# An antibody Fv against an eL8-family protein from Bacillota

The target is a ribosomal protein eL8/eL30/eS12/Gadd45 domain-containing protein: MSLDEIRNCNSKVIGTKQVKKAITKGLTKKVYIASDAEPHIINSLVETCKAHQTNYEMVEKMELLGSACGIDVGSATVALLYD

The starting Fv is: VH: EVQLVESGGGLVQPGGSLRLSCAASGFRFSYHDMNWVRQAPGKGLEWVGEILTEVAGGTTHYAESVKGRFTISRDDSKNSLYLQMNSLKTEDTAVYYCARLANIVNEDGFLYRVMDPWGQGTTVTVSS VL: DIVMTQTPLSLSVTPGQPASISCKSSQSLVNSHGRTFLNWVLQKPGQSPQRLIYEASNRFSGVPDRFSGSGSGTDFTLKISRVEAEDVGVYYCMQTYKGYTFGQGTKLEIK

Backbone model:
């Protein structure tokens, strides 16, 4: 699995609340969502992406998203913003 | 407590080789790109190179001044970063620091790249 | 490569007086979302470098509020409103936009 797209993006947003905000503003190129996040969080993010026709991709573990973002914890979601 | 400790510095003759180590603790080492930065006596900081995480392909990048002579590697199972220095020159004399690339998350959700922490440094002296 | 140029390279200040350090980059450090990839680092005498300011103007936890950063694009400034003895050291700007490049450093001394 390659998460190079996340790593190479200079404009990333994490956190469910902040990712939803970015989606609503039309700023997001792509959203990644961890499959091992809480189901409520996953459902909320997927609904928001669908409502705004935002491209998203599921990733197996929050650990992978955290690592790709260079933070010391797992992350439920990452939004890549348009450059 | 997040900590980086360099070791392996010493006196070496021009053309020689030396291997530096950096032991990490208190954080998930495998989540972070790692860097080497050096400081010649009485001079400023100079970036030497980086090694990315395995998730990002484990790719290395080097400053032009050391390319082809220095090799950065990591062993995530040992929380360790290494710098192999070959064909050493007198201008390589410096204190060598390892530094973690971390991202800070602010209330805006953006990731901010920072080098933090830095180790205490290990001294390499290249002299005939 | 992005070249970082600091001025002055040395600064001698009477305690309690302000200090100002300029940093200029050869390319803009601001992306299309208005984010600025400029940090300030302090190296106190005999110590390793330590973090000071991120994204041009944000102080790290534990940094006194007499330190302030400003600027955008290619021109950045670090100000100390009232210099204290503990502020002695070498100040570096550092870009993190494309690779990593340090300025030459500005040595701050007490007059």

Numbering runs sequentially along each chain. Binder residues carry VH or VL, and residues without a chain label belong to the target.

On one side of the site, VH CDR-H1 and CDR-H2 meet helical residues Leu3, Arg7 and Glu63 to Ser67, along with the loop from Gly70 to Val73. CDR-H3 lies along the strand at Lys12 and Val13 and reaches Ile14, Cys69 and Leu81. VL CDR-L1 covers Asn10, Ser11 and the C-terminus. All structures and binding effects here are computed, and none has been tested by experiment.

Each candidate is made from the best design so far, the baseline, and compared with it.

## CDR-H1 and the neighbouring VH loops

The first candidate combines VH Tyr31 to Phe with VH Ala56 to Leu. The tyrosine lies across Glu63, Gly66, Ser67, Asp72 and Val73, while the alanine touches Arg7. Next to the starting design, this variant is predicted to bind better, and it becomes the baseline. Phenylalanine keeps the same partners, and leucine extends to Leu3 and Ala68. Added hydrophobic burial is a plausible reason, though the mutations are not separated.

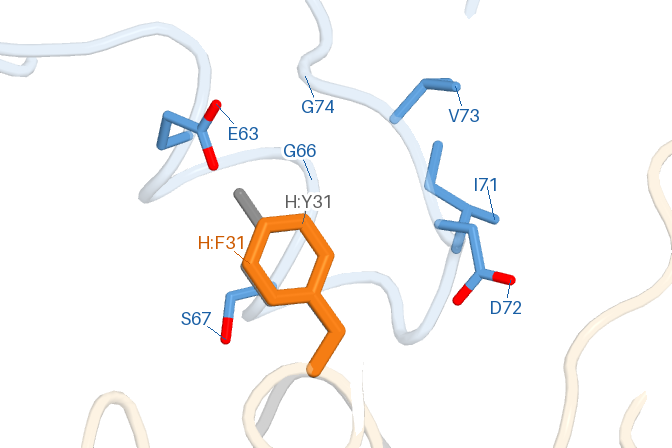
VH Tyr31 to Phe beside Glu63, Ser67 and Asp72, with the old side chain gray, the new one orange and target residues blue. These views use one predicted model apiece and draw its polar contacts as dashes; the text counts only contacts that most of the models share.

Next come VH Phe31 to Arg and VH Asn103 to Trp. The ring covers the patch just described, and the asparagine hydrogen-bonds to the backbone of Cys69 and Gly70. The computed verdict is greatly reduced binding, so the pair is dropped. The complex cannot be modelled reliably. Tryptophan may be too bulky for a close backbone contact, but either mutation could be responsible.

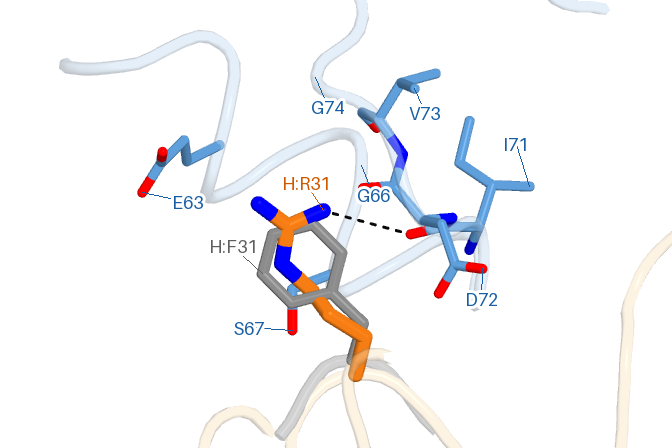
VH Phe31 to Arg, with Glu63, Ser67 and Asp72.

## CDR-L1 and the contact at Ser67

VL Phe37 to Gln replaces a ring resting against Asn10. Taken alone, this variant may well bind as tightly as the baseline, by prediction, and it is not kept. Glutamine makes no lasting contact, and VH Arg113 and VL Tyr97 also let go of Asn10, suggesting that these contacts contribute little net energy.

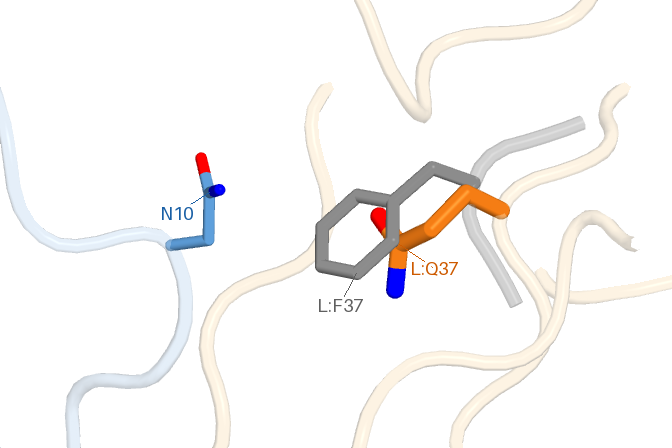
VL Phe37 to Gln, with Asn10.

VH Thr53 to Asn comes with VH Ile104 to Val. The threonine only grazes Ser67, and the isoleucine has no stable partner on the target. Once both are adopted, the Fv is expected to bind more tightly, making this the baseline. Asparagine hydrogen-bonds to the backbone and side chain of Ser67, valine stays off the target, and VH Phe31 loses Gly66. The new bonds could help, but so could an indirect effect of valine.

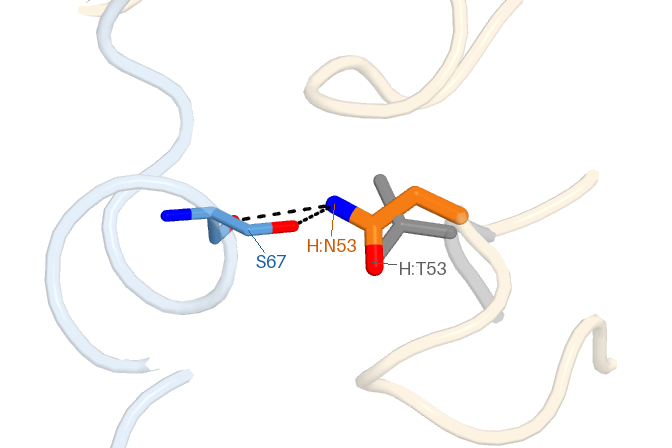
VH Thr53 to Asn, with Ser67.

VL Thr36 to Ser removes a methyl group from a residue with no consistent target contact. It appears beneficial to modelled binding and is carried forward. Serine does not engage the target either, but VL Asn31 gains a hydrogen bond to the Asn10 backbone, and the VL Ser32 backbone gains one to Asp83. Farther off, VH Val55 meets Leu64. Losing the beta branch may let CDR-L1 settle more closely.

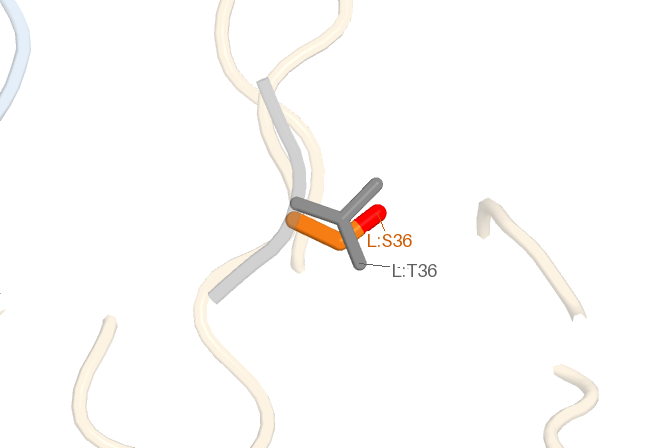
VL Thr36 to Ser, with no target residue near enough to draw.

## CDR-H1 facing Arg7

The next candidate pairs VH Phe31 to Tyr with VH Asp33 to Ala. The ring currently touches Glu63, Ser67 and Asp72, and the aspartate forms a salt bridge with Arg7. Next to the baseline, the variant is predicted to bind equally well, and neither mutation is kept. Tyrosine adds Gly66 and Val73, while the aspartate's bridge disappears, as does one between VH Arg28 and Glu63. The effects may be small or may cancel.

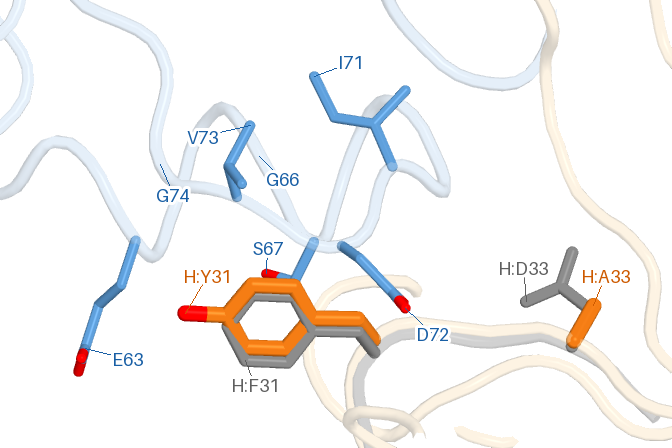
VH Phe31 to Tyr and VH Asp33 to Ala, with Glu63, Ser67 and Asp72.

VH Asp33 to Asn removes the charge facing Arg7 while preserving size. The modelled verdict is unchanged binding, and the baseline stands. Asparagine holds no stable contact, so this salt bridge seems dispensable, perhaps because its attraction barely repays the cost of desolvation.

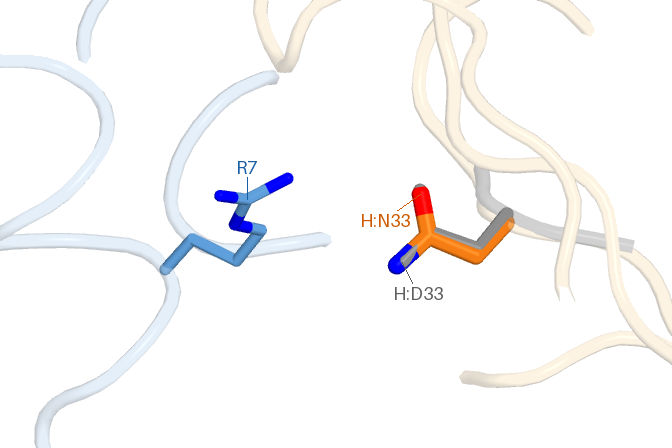
VH Asp33 to Asn, with Arg7.

## CDR-H3 along the strand

VH Tyr112 to Ile alters a residue that has no regular target contact, although its neighbours do. On its own, it may well tighten binding, according to the prediction, and it joins the baseline. Isoleucine also stays clear of the target. Elsewhere, the VH Arg28 backbone bonds to Asp72, VH Phe31 regains Val73, and VH Arg113 loses a bond to the Arg7 backbone. These scattered shifts do not clearly explain the gain.

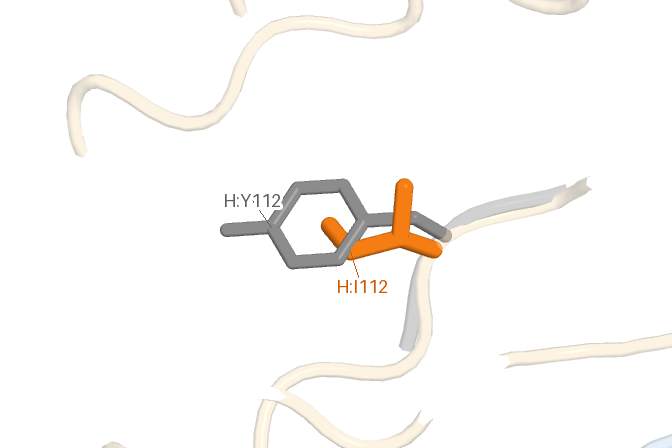
VH Tyr112 to Ile, with no target residue within drawing range.

VH Phe110 to Tyr and VH Leu111 to Tyr change the adjoining positions. The phenylalanine sits on Val13 and Leu81. The leucine pairs its backbone with that of Lys12 and nestles among Lys12, Ile14 and Cys69. With both tyrosines in place, the Fv is expected to bind far more loosely, and they are discarded. No dependable binding geometry emerges. Extra bulk and hydroxyl groups may suit this largely nonpolar surface poorly.

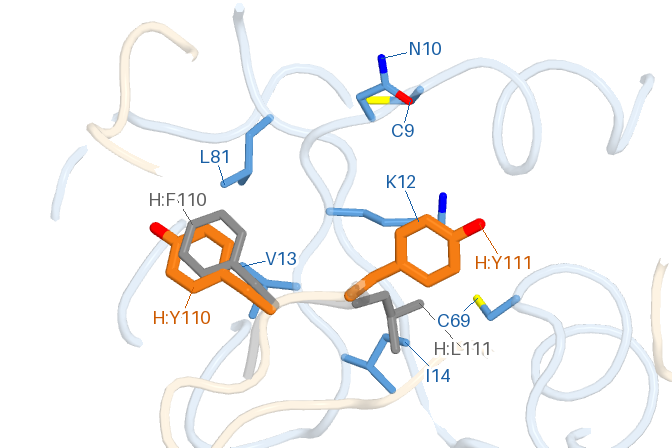
VH Phe110 to Tyr and VH Leu111 to Tyr, with Lys12, Val13, Ile14, Cys69 and Leu81.

## The helices and the Asp72 loop

VH Phe31 to Tyr and VH Leu56 to Ala restore two starting residues. The ring spans the patch from Glu63 to Val73, and the leucine touches Leu3, Arg7 and Ala68. The pair appears detrimental to predicted binding and is set aside. Alanine retains only Arg7, tyrosine loses Glu63 and Val73, and the salt bridges from VH Arg28 to Glu63 and VH Glu50 to Arg7 vanish. Since tyrosine is tolerated alongside VH Ala33, the lost leucine is the likelier cause, though it is not isolated.

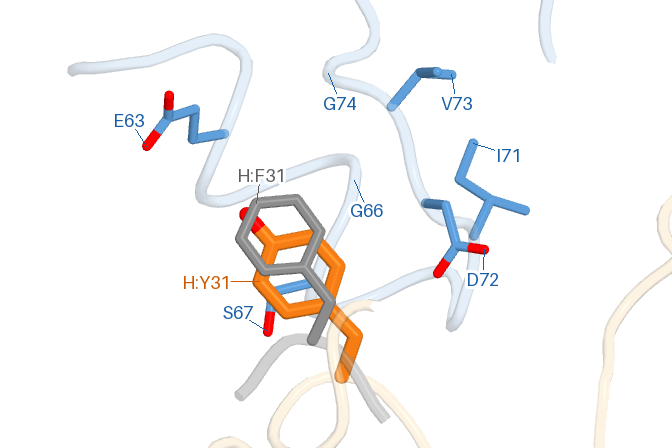
VH Phe31 to Tyr, with Glu63, Gly66, Ser67, Asp72 and Val73.

VH Arg28 to Tyr accompanies VH Phe31 to His. The arginine bridges to Glu63 and contacts Asp72, both of which the phenylalanine also touches. Compared with the baseline, the variant is computed to bind about as well, and it is not retained. Tyrosine keeps the Asp72 contacts, histidine hydrogen-bonds to Glu63 and the Ile71 backbone, and VH Arg100 pairs with Asp72. New polar contacts may offset the lost bridge and reduced packing.

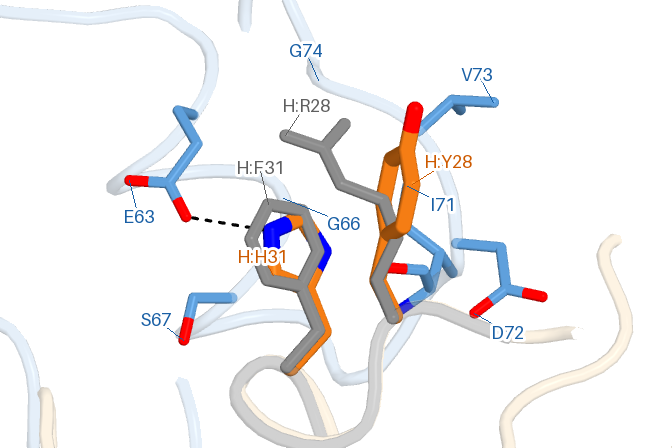
VH Arg28 to Tyr and VH Phe31 to His, with Glu63, Ile71 and Asp72.

## From Asn10 to Ile14

VL Tyr97 to Arg changes a CDR-L3 residue that leans on Asn10 and bonds to it through its own backbone. The predicted verdict is reduced binding, so tyrosine stays. Arginine scarcely reaches Asn10, VH Asn103 loses its backbone bond to Gly70, and VH Arg113 comes close to Arg7. Added positive charge may be unwelcome on a surface bearing Arg7 and Lys12.

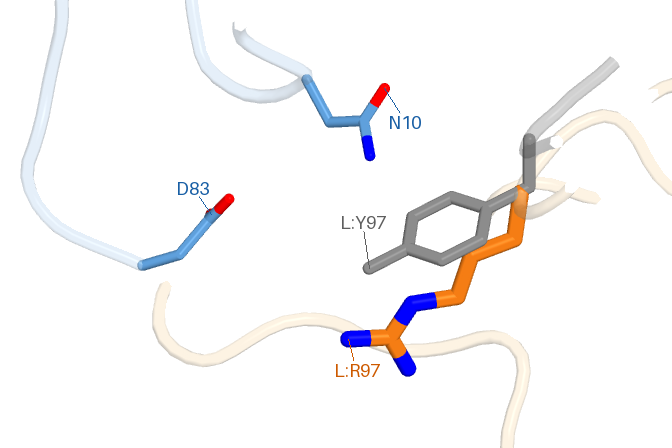
VL Tyr97 to Arg, with Asn10 and Asp83.

VH Phe110 to Trp enlarges the ring over Val13 and Leu81. Taken alone, it may well match the baseline in predicted affinity, and phenylalanine is retained. The indole adds Ser11 and Lys12, while backbone bonds from VH Arg28 to Asp72 and VH Glu107 to Gln18 are lost. There seems to be room here, but little reward for filling it.

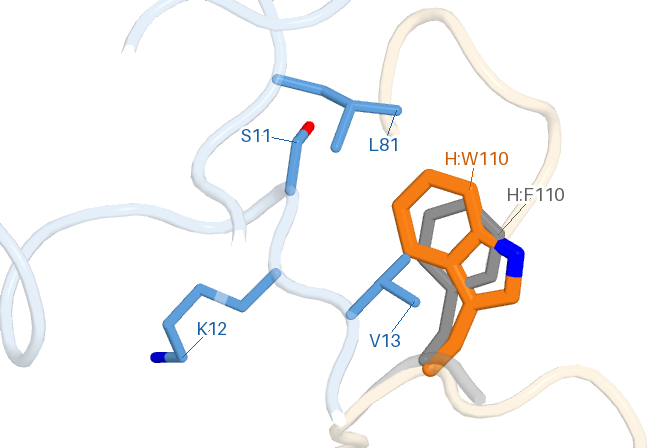
VH Phe110 to Trp, with Ser11, Lys12, Val13 and Leu81.

VH Leu111 to Phe changes the side chain lodged among Lys12, Ile14 and Cys69. Once it is introduced, the Fv is predicted to bind much more loosely, and leucine stays. The ring additionally touches Val13 and Ile71, but the backbone hydrogen bond with Lys12 is gone. An aromatic ring probably pries the loop away from the strand, which would also fit the double-tyrosine result.

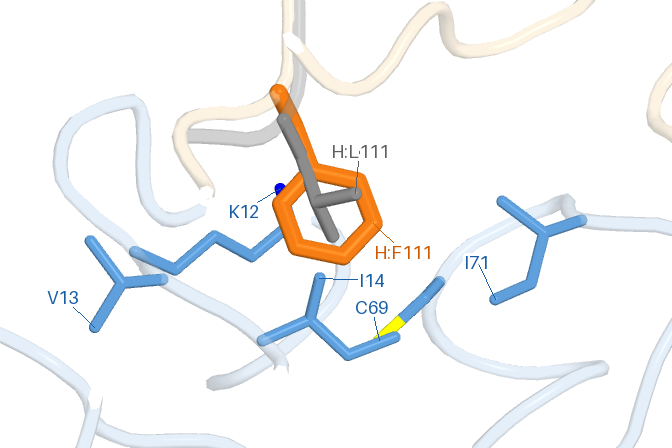
VH Leu111 to Phe, with Lys12, Ile14, Cys69 and Ile71.

VH Val105 to Tyr arrives with VL Arg35 to Gln. The valine touches Ile14, and the arginine has no persistent contact in this baseline. Together they appear beneficial to computed binding, and both are kept. Tyrosine spans Ile14 and Ile71, glutamine brushes Asn10 and Ser11, and VL His33 loses Leu27. Broader hydrophobic cover, reduced positive charge or both could account for the gain.

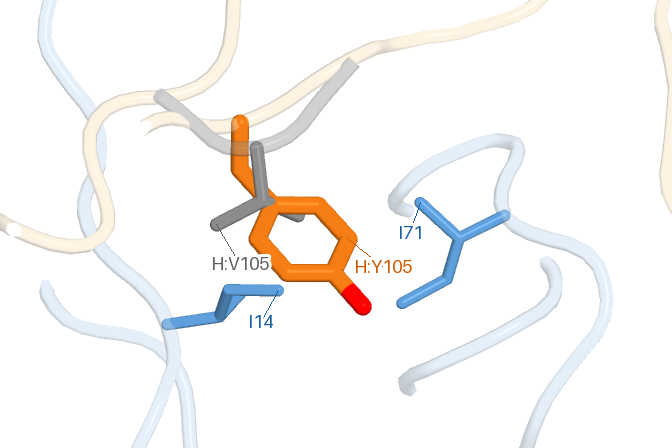
VH Val105 to Tyr, with Ile14 and Ile71.

## The polar contacts at Ser67 and Asn10

VH Asn53 to Thr reverts a residue now bonded to the Ser67 backbone. Next to the baseline, the variant is expected to bind equally well, and asparagine remains. Threonine bonds to the Ser67 side chain, and VH Asp108 gains a salt bridge with Lys21. Either residue seems adequate, which cautions against crediting asparagine for the earlier paired gain.

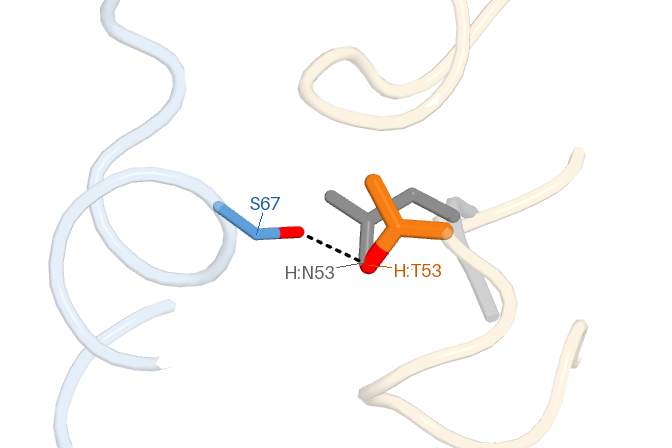
VH Asn53 to Thr, with Ser67.

VL Phe37 to Lys replaces the ring against Asn10 with a flexible, charged chain. The computed verdict is sharply reduced binding, and it is rejected. Lysine hardly meets Asn10, VL Asn31 loses its bond to that residue's backbone, and VL Ser32 loses its bonds to Asp83. Because glutamine is tolerated here, the charge and the disturbed CDR-L1 are likelier culprits than the missing ring.

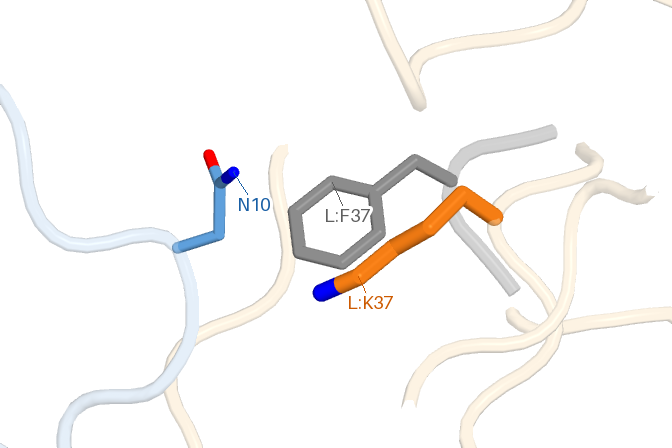
VL Phe37 to Lys, with Asn10.

## The interface as a whole

The best design is the one that introduces VH Tyr105 and VL Gln35. It also carries VH Phe31, VH Asn53, VH Leu56, VH Val104, VH Ile112 and VL Ser36, and is predicted to bind far better than the start.

Its sequence is: VH: EVQLVESGGGLVQPGGSLRLSCAASGFRFSFHDMNWVRQAPGKGLEWVGEILNEVLGGTTHYAESVKGRFTISRDDSKNSLYLQMNSLKTEDTAVYYCARLANVYNEDGFLIRVMDPWGQGTTVTVSS VL: DIVMTQTPLSLSVTPGQPASISCKSSQSLVNSHGQSFLNWVLQKPGQSPQRLIYEASNRFSGVPDRFSGSGSGTDFTLKISRVEAEDVGVYYCMQTYKGYTFGQGTKLEIK

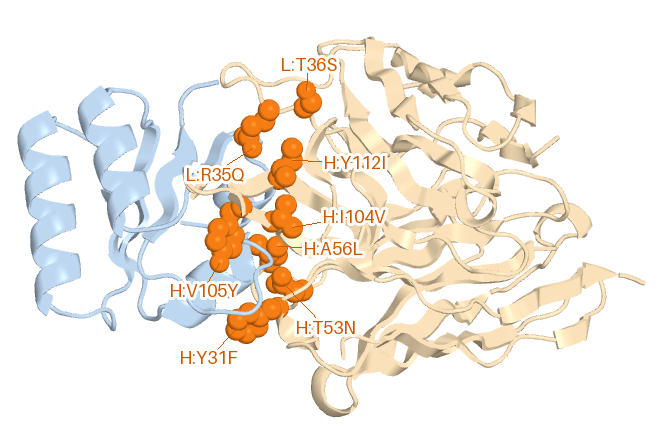
The final complex, with the target pale blue, the Fv pale orange and side chains that differ from the start as orange spheres.

The predictions favor a CDR-H3 held by backbone hydrogen bonds, from VH Asn103 to Gly70, VH Gly109 to Ile14 and VH Leu111 to Lys12. Around these, they favor leucine at VH 111, phenylalanine or tryptophan at VH 110 and, on evidence from paired mutations, tyrosine at VH 105 and leucine at VH 56. An aromatic ring suits VH 31 and a small hydrogen-bonding residue suits VH 53, while the charge at VH 33 is optional. VL Ser36 and VH Ile112 improve predicted binding without steady contacts of their own.

The changes to avoid, by the same predictions, are aromatic bulk at VH 111, arginine at VH 31 combined with tryptophan at VH 103, and positive side chains at VL 37 or VL 97, facing Asn10.